Q: The target is a lipocalin family protein from Flavobacterium: MIPLESKWDLVKVGTVVDGVENLTDPPQNASGCRKDYLDLKLDNTATMGDYDSTISACALTETKGIYSRSHNDLTISISGTTQVSDIMNLTNKELKLKNKATGVISVYSR

The starting binder is a nanobody, numbered sequentially along its chain: QVQLVESGGGLVQVGGSLRLSCVVSGSSLRGALLGWYRQAPGKRREMVADINSRGITNYAGSVKGRFTISRDNAKKTSYLQMNNVKPEDTGVYYCRLDVLVKYWGQGTQVTVSS

Predicted structure:
């Protein structure tokens, strides 16, 4: 069984256009900074890390919440917002999510 | 591709009002957190207001009672109504969309003149 619980670094983002995934390097990852991340812990806490060059050189802001998994549905509740994603791929190296409401794809690595 | 386009910025006199708009394309607003941030020259970008998918709002203390955030999910638009503006409200205002991944607009300048 491939573990979901890990610190996952954001490596691609995108959407589906005419049935084709259009993925790019994330503009969310500020140039010269460490990658933004999603940290899913065994106690079902979730932490999103945001390295932000718009505030100061690579300032980290963490937001905390909870997550749960049911089959290939990943539910994350942070900042009073609940987002449900399809787990499109989960390997030892990759977590690929597609947000059910928006269709936004995010790809993470560990 | 997800894009956020702000409009409505400009020059406004102290005590006046201004309404900012942010149109989102390439994403549904369902389940999204929408926000407005601002950055004054030489200062850090700061949160001004946000509104979640259930309509619950939060405001920075410096704008509470003067600014109102709202959303129109059908038009994929976020609004910031700025009333009784002060010189310290001068800055570039950025729209933010949070759908697990965050997106920013390019910003719109608001200048409060005395």
């Amino acid at each position: 069984m491939i573990p979901l619980e890990s610190k996952w670094d954001l490596v691609k983002v995108g959407t589906v256009v005419d049935g084709v995934e259009n993925l790019t390097d994330p503009p969310q990852n500020a140039s010269g900074c460490r990658k933004d991340y999603l940290d899913l812990k065994l106690d079902n806490t979730a932490t999103m890390g945001d390295y932000d060059s718009t505030i100061s050189a690579c300032a980290l802001t963490e937001t905390k919440g909870i997550y749960s998994r049911s089959h290939n549905d990943l539910t994350i509740s942070i900042s009073g917002t609940t987002q449900v994603s399809d787990i499109m791929n989960l390997t030892n190296k990759e977590l690929k999510l597609k947000n059910k409401a928006t269709g936004v794809i995010s790809v993470y690595s560990r | 591709q997800v894009q956020l386009v702000e409009s409505g910025g400009g020059l406004v006199q102290v005590g006046g009002s201004l309404r900012l708009s942010c149109v989102v394309s390439g994403s549904s607003l369902r389940g999204a957190l929408l926000g407005w941030y601002r950055q004054a020259p030489g200062k850090r970008r700061e949160m001004v207001a946000d509104i979640n998918s259930r309509g619950i709002t939060n405001y920075a203390g410096s704008v509470k009672g003067r600014f109102t955030i709202s959303r129109d999910n059908a038009k994929k638009t976020s609004y910031l109504q700025m009333n009784n503006v002060k010189p310290e409200d001068t800055g570039v205002y950025y729209c933010r969309l949070d759908v697990l991944v965050k997106y920013w607009g390019q910003g719109t300048q608001v200048t409060v003149s005395s």

A: All structures and binding outcomes here are predicted, not measured.

Q: How does S27D/S28K/D98Q change predicted affinity?

A: It falls sharply. The CDR1 serines only graze target T102, and D98 in CDR3 grazes target Q83. The mutant has no reliable placement, and these faint contacts don't explain why.

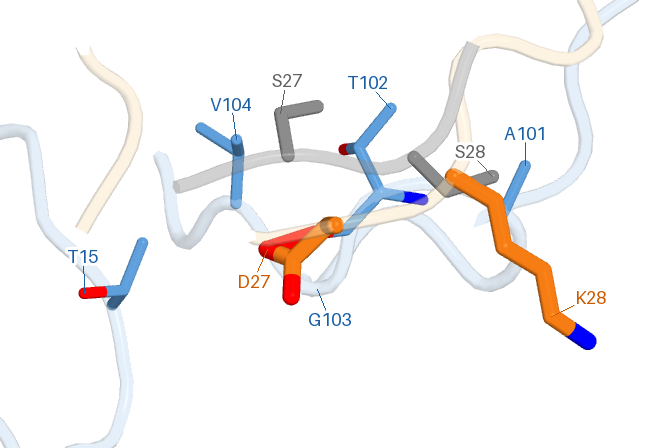
S27D/S28K near target A101 and T102, with old side chains gray, new ones orange and target residues blue. These views use one predicted model apiece and draw its polar contacts as dashes; the text goes by what most predictions agree on, which may be fewer bonds.

Q: Is L33V/L100V a stronger binder than the parent?

A: No, it is predicted to be much weaker, with no dependable pose. L33 is marginal, but L100 in CDR3 rests against target M48 and I76. Valine may be too short for that hydrophobic patch.

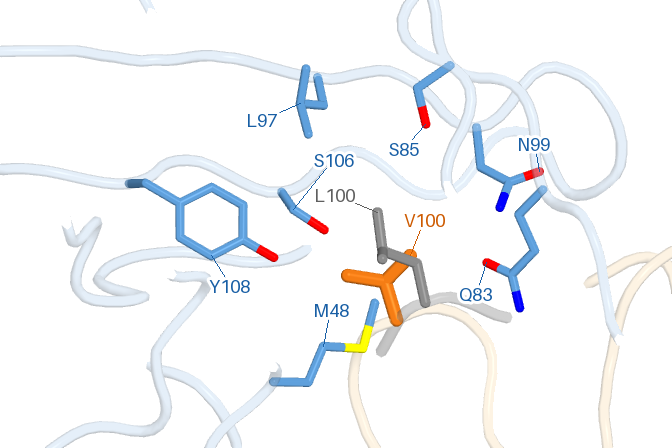
L100V with target M48, L97 and N99.

Q: Does S27N/S28T/R30T make a better or worse binder?

A: Worse, by prediction, and its position is uncertain. Of these CDR1 residues, only R30 makes substantial contact, against target A101. Threonine may lack the reach.

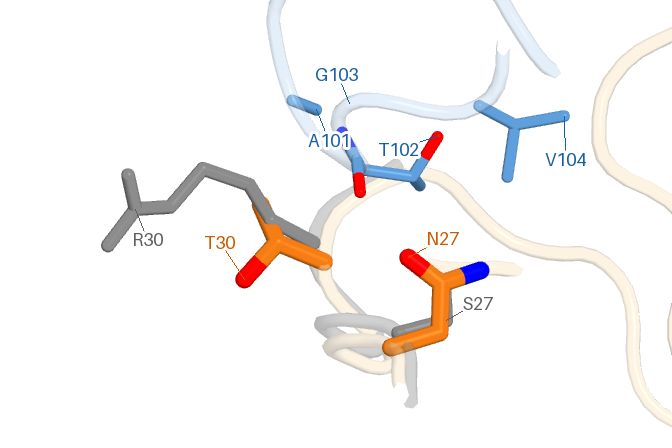
R30T and S27N near target A101 and T102.

Q: With S27A/R96T/K102V, would binding be stronger or weaker?

A: Far weaker in the prediction, without a settled pose. In CDR3, K102 lies against target D50 and makes a backbone hydrogen bond with target Q28, while R96 brushes that same aspartate. Removing both positive charges near it may hurt.

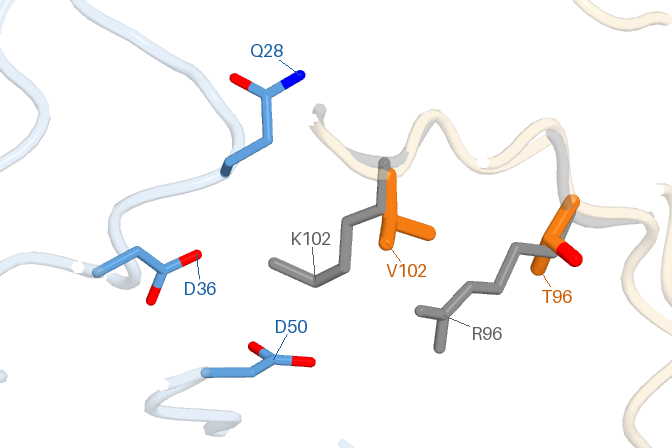
K102V/R96T overlaid on the parent's pose, with target Q28, D36 and D50.

Q: What happens to predicted affinity with G31N/L100M?

A: It falls, and the placement becomes unreliable. The edits risk G31's backbone hydrogen bond from CDR1 to target Q83, and L100's fit against target M48 and I76. Either could be responsible.

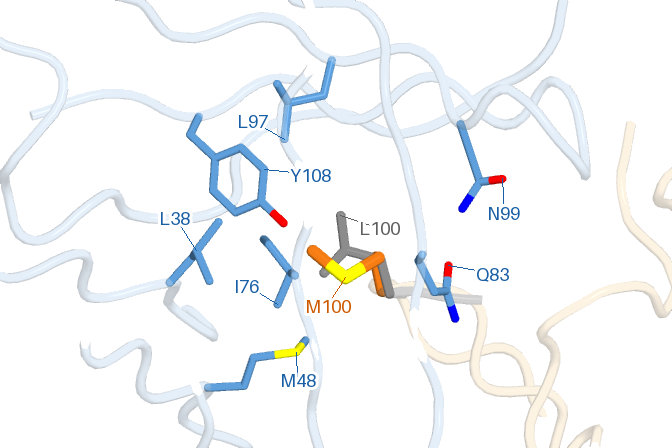
L100M among target M48, I76 and L97.

Q: Does G31Q/V99A bind more strongly than the parent?

A: No, it is predicted to be weaker. Q31 meets target Q83 and A101 and hydrogen-bonds to the target's V84 backbone, while binder R96 gains a salt bridge to target D50. But A99 loses valine's packing on target T102 and its backbone hydrogen bond with target N99. Those CDR3 losses may outweigh the gains.

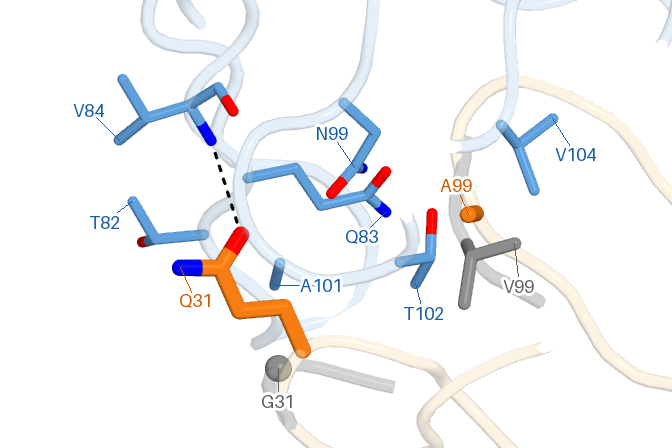
G31Q/V99A with target Q83, V84, N99 and T102.

Q: Is S28I/Y103E better or worse?

A: Much worse, as modelled, with no trustworthy pose. Both original residues touch the target lightly. Y103 in CDR3 lies near target V13 and V104, where a charged glutamate plausibly fits poorly.

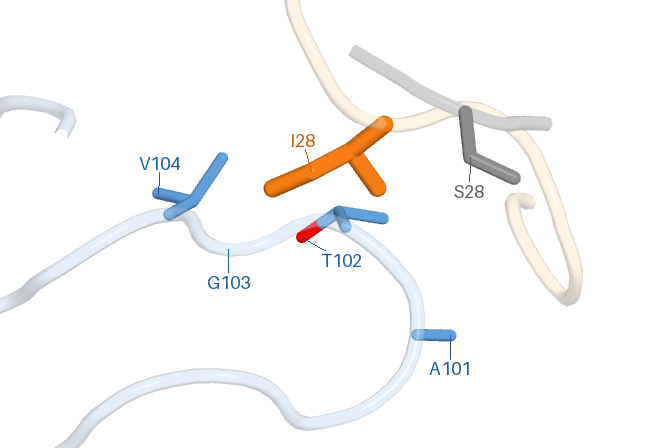
S28I overlaid on the parent's pose, near target A101 and T102.

Q: Would G26L/R30Q/K102H strengthen or weaken binding?

A: It strengthens predicted binding greatly and becomes the parent. G26 in CDR1 had no stable contact, whereas leucine packs against target T102 and V104. Q30 still meets target A101. H102 keeps the backbone hydrogen bond with target Q28 and leans on that residue instead of D50. Binder V99 and V101 gain target V104 and L10 respectively, though L100 loses target M48. Added hydrophobic contact probably helps, but no edit is tested alone.

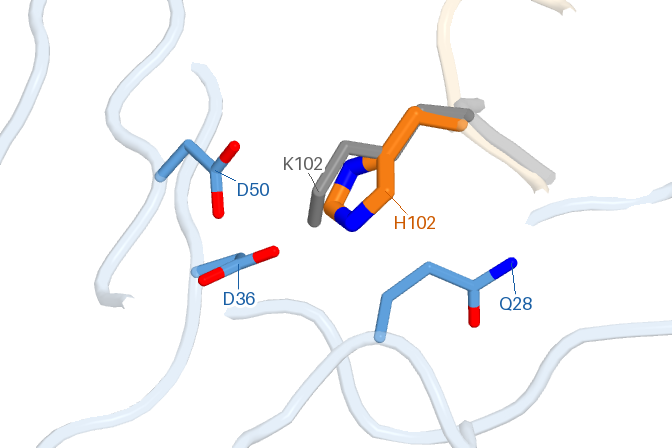
K102H with target Q28, D36 and D50.

Q: How does predicted affinity respond to S53F/Y103F?

A: It rises, and this mutant becomes the parent. F103 nestles against target V13 and V104, which tyrosine only skimmed. In CDR2, S53 grazed target T81, and F53 makes no lasting contact. The likelier contributor is therefore F103, whose ring, lacking a hydroxyl, suits the two valines.

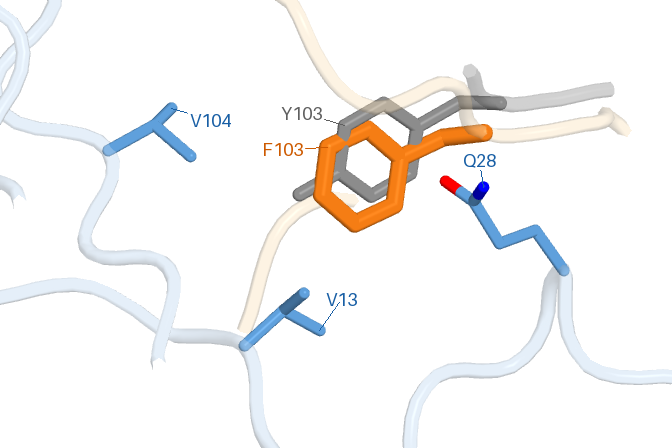
Y103F with target V13, Q28 and V104.

Q: Is G31Y/D98S stronger than this parent?

A: No, it is predicted to be far weaker and cannot be placed reliably. Both original residues sit by target Q83, and a bulky tyrosine could disrupt G31's backbone hydrogen bond there.

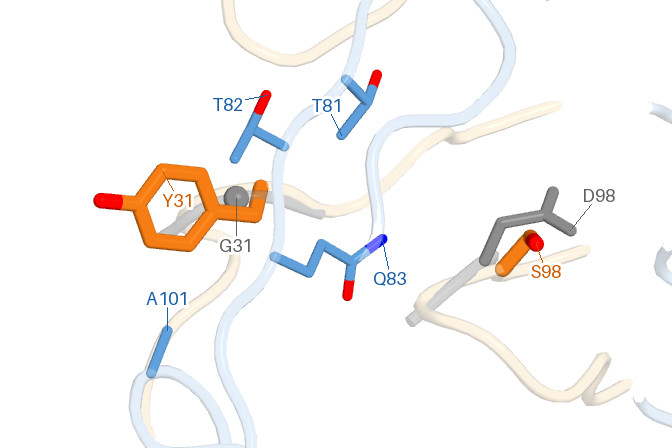
G31Y/D98S near target T81, Q83 and A101.

Q: Does L26F/L29Y make the binder better or worse?

A: Much worse, by prediction. F26 keeps target T102 but loses V104, while Y29, like the leucine, only brushes target T102. Despite new hydrogen bonds elsewhere, binder Q30 loses target A101 and F103 loses target V13. The rings may be too bulky for this fit.

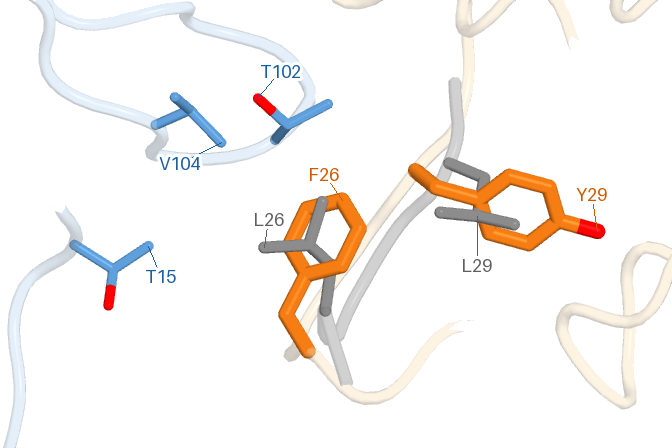
L26F/L29Y with target T15, T102 and V104.

Q: Would S28A/G31A be stronger or weaker?

A: Much weaker, as computed. Position 28 stays peripheral, but A31 loses the backbone hydrogen bond with target Q83. Binder Q30 also loses target A101, and V101 loses target V13. Even a methyl group at 31 may disturb the loop.

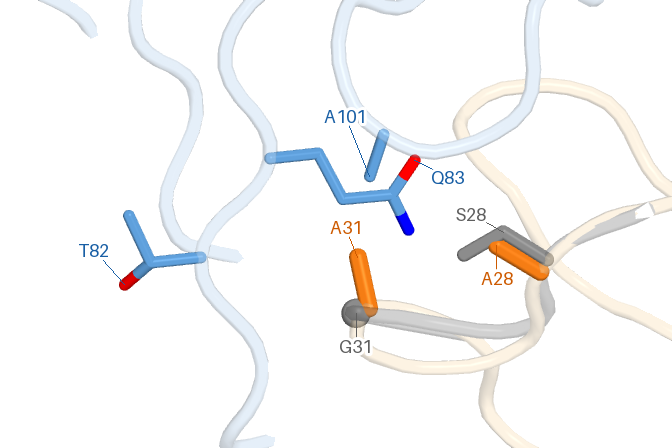
G31A/S28A near target T82, Q83 and A101.

Q: What does S28G/V101I/F103H do to predicted affinity?

A: It drops steeply, leaving the pose uncertain. The parent's V101 and F103 together cover target L10, V13 and V104. A larger isoleucine and a more polar histidine may spoil that hydrophobic fit.

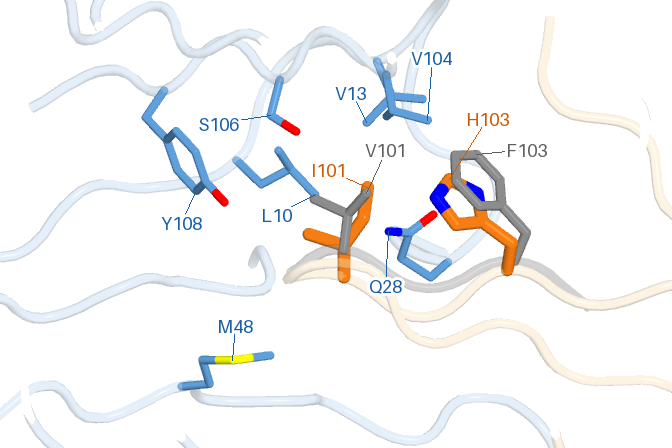
V101I/F103H with target L10, V13 and V104.

Q: Is Q30L/V101S/F103A a stronger binder?

A: No, it is predicted to be much weaker, and the pose moves. L30 and A103 make no lasting contact, and S101 trades target L10 and V13 for V104. Binder L26 and V99 lose target V104, and G31 loses its hydrogen bond. Stripping hydrophobic bulk from CDR3 probably unseats the binder.

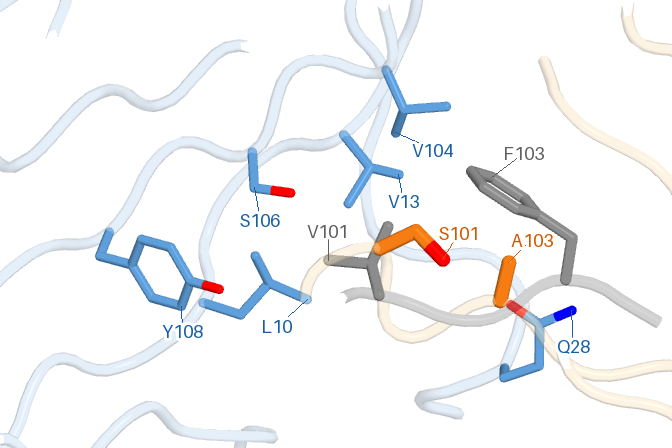
V101S/F103A with target L10, V13 and V104.

Q: Is the binder better or worse with S28I/R96L/F103Y?

A: Far worse in the prediction. I28 stays peripheral, L96 loses the faint contact with target D50, and Y103 leaves the target's valines for its P27 and Q28. The framework gains polar contacts, including a salt bridge from R45 to target D52, but binder Q30, G31 and H102 each lose a contact. This again suggests that phenylalanine suits position 103 better.

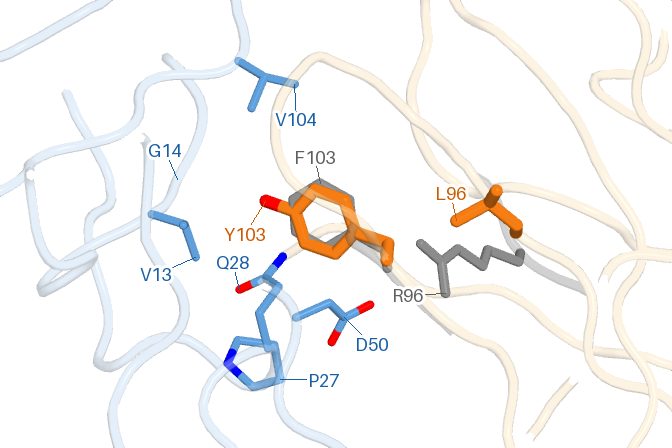
F103Y/R96L with target V13, P27, Q28, D50 and V104.

Q: Would G31Y/D98L bind more strongly or more weakly?

A: Far more weakly, by prediction, with no dependable pose. Tyrosine may again obstruct the backbone bond with target Q83, but both G31Y mutants also remove D98, so the effects cannot be separated.

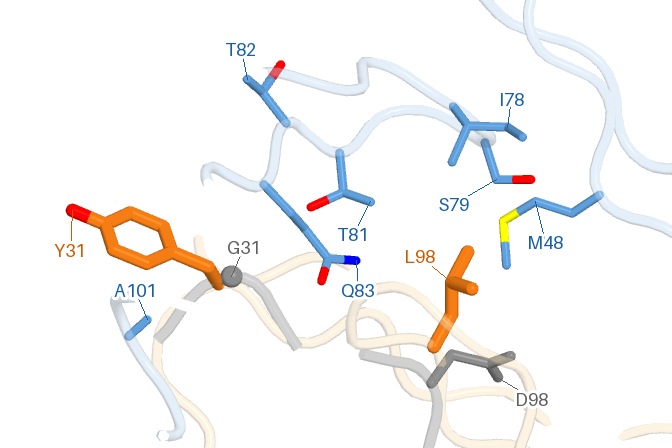
G31Y/D98L near target T81, Q83 and A101.

Q: Which design is best overall?

A: The one carrying G26L/R30Q/S53F/K102H/Y103F, which has a confidently modelled interface and is predicted to bind far better than the start: QVQLVESGGGLVQVGGSLRLSCVVSLSSLQGALLGWYRQAPGKRREMVADINFRGITNYAGSVKGRFTISRDNAKKTSYLQMNNVKPEDTGVYYCRLDVLVHFWGQGTQVTVSS

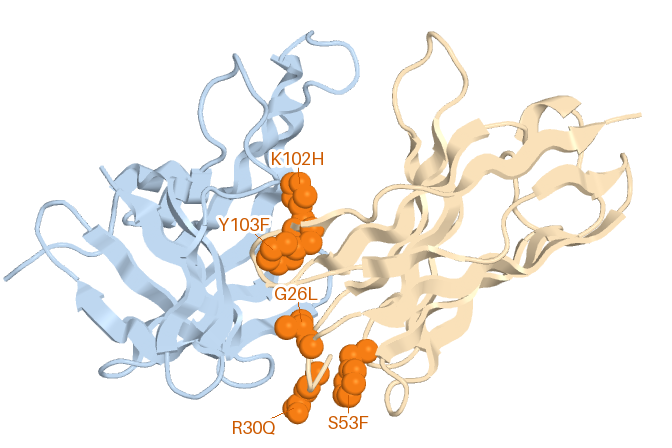
The final complex, with the target pale blue, the binder pale orange and changed side chains as orange spheres.

Q: What does this target want from a binder?

A: The predictions favor hydrophobic side chains fitted to its strands. In CDR3, V99 meets target V104, L100 meets target I76, V101 meets target L10 and V13, and F103 meets target V13 and V104. From CDR1, L26 adds packing against target T102 and V104.

Around these, they favor glycine at 31 and histidine at 102, with backbone hydrogen bonds to target Q83 and Q28 respectively, and glutamine at 30 against target A101. Framework Q1, R44 and R45 also make contact but were never varied.

They disfavor any side chain tried at 31, added aromatic bulk at 26 and 29, polar or small residues at 103, and changes to the aliphatic residues at 99 to 101. New salt bridges do not guarantee a gain. Every mutant combines edits, so these position-by-position preferences remain inferences.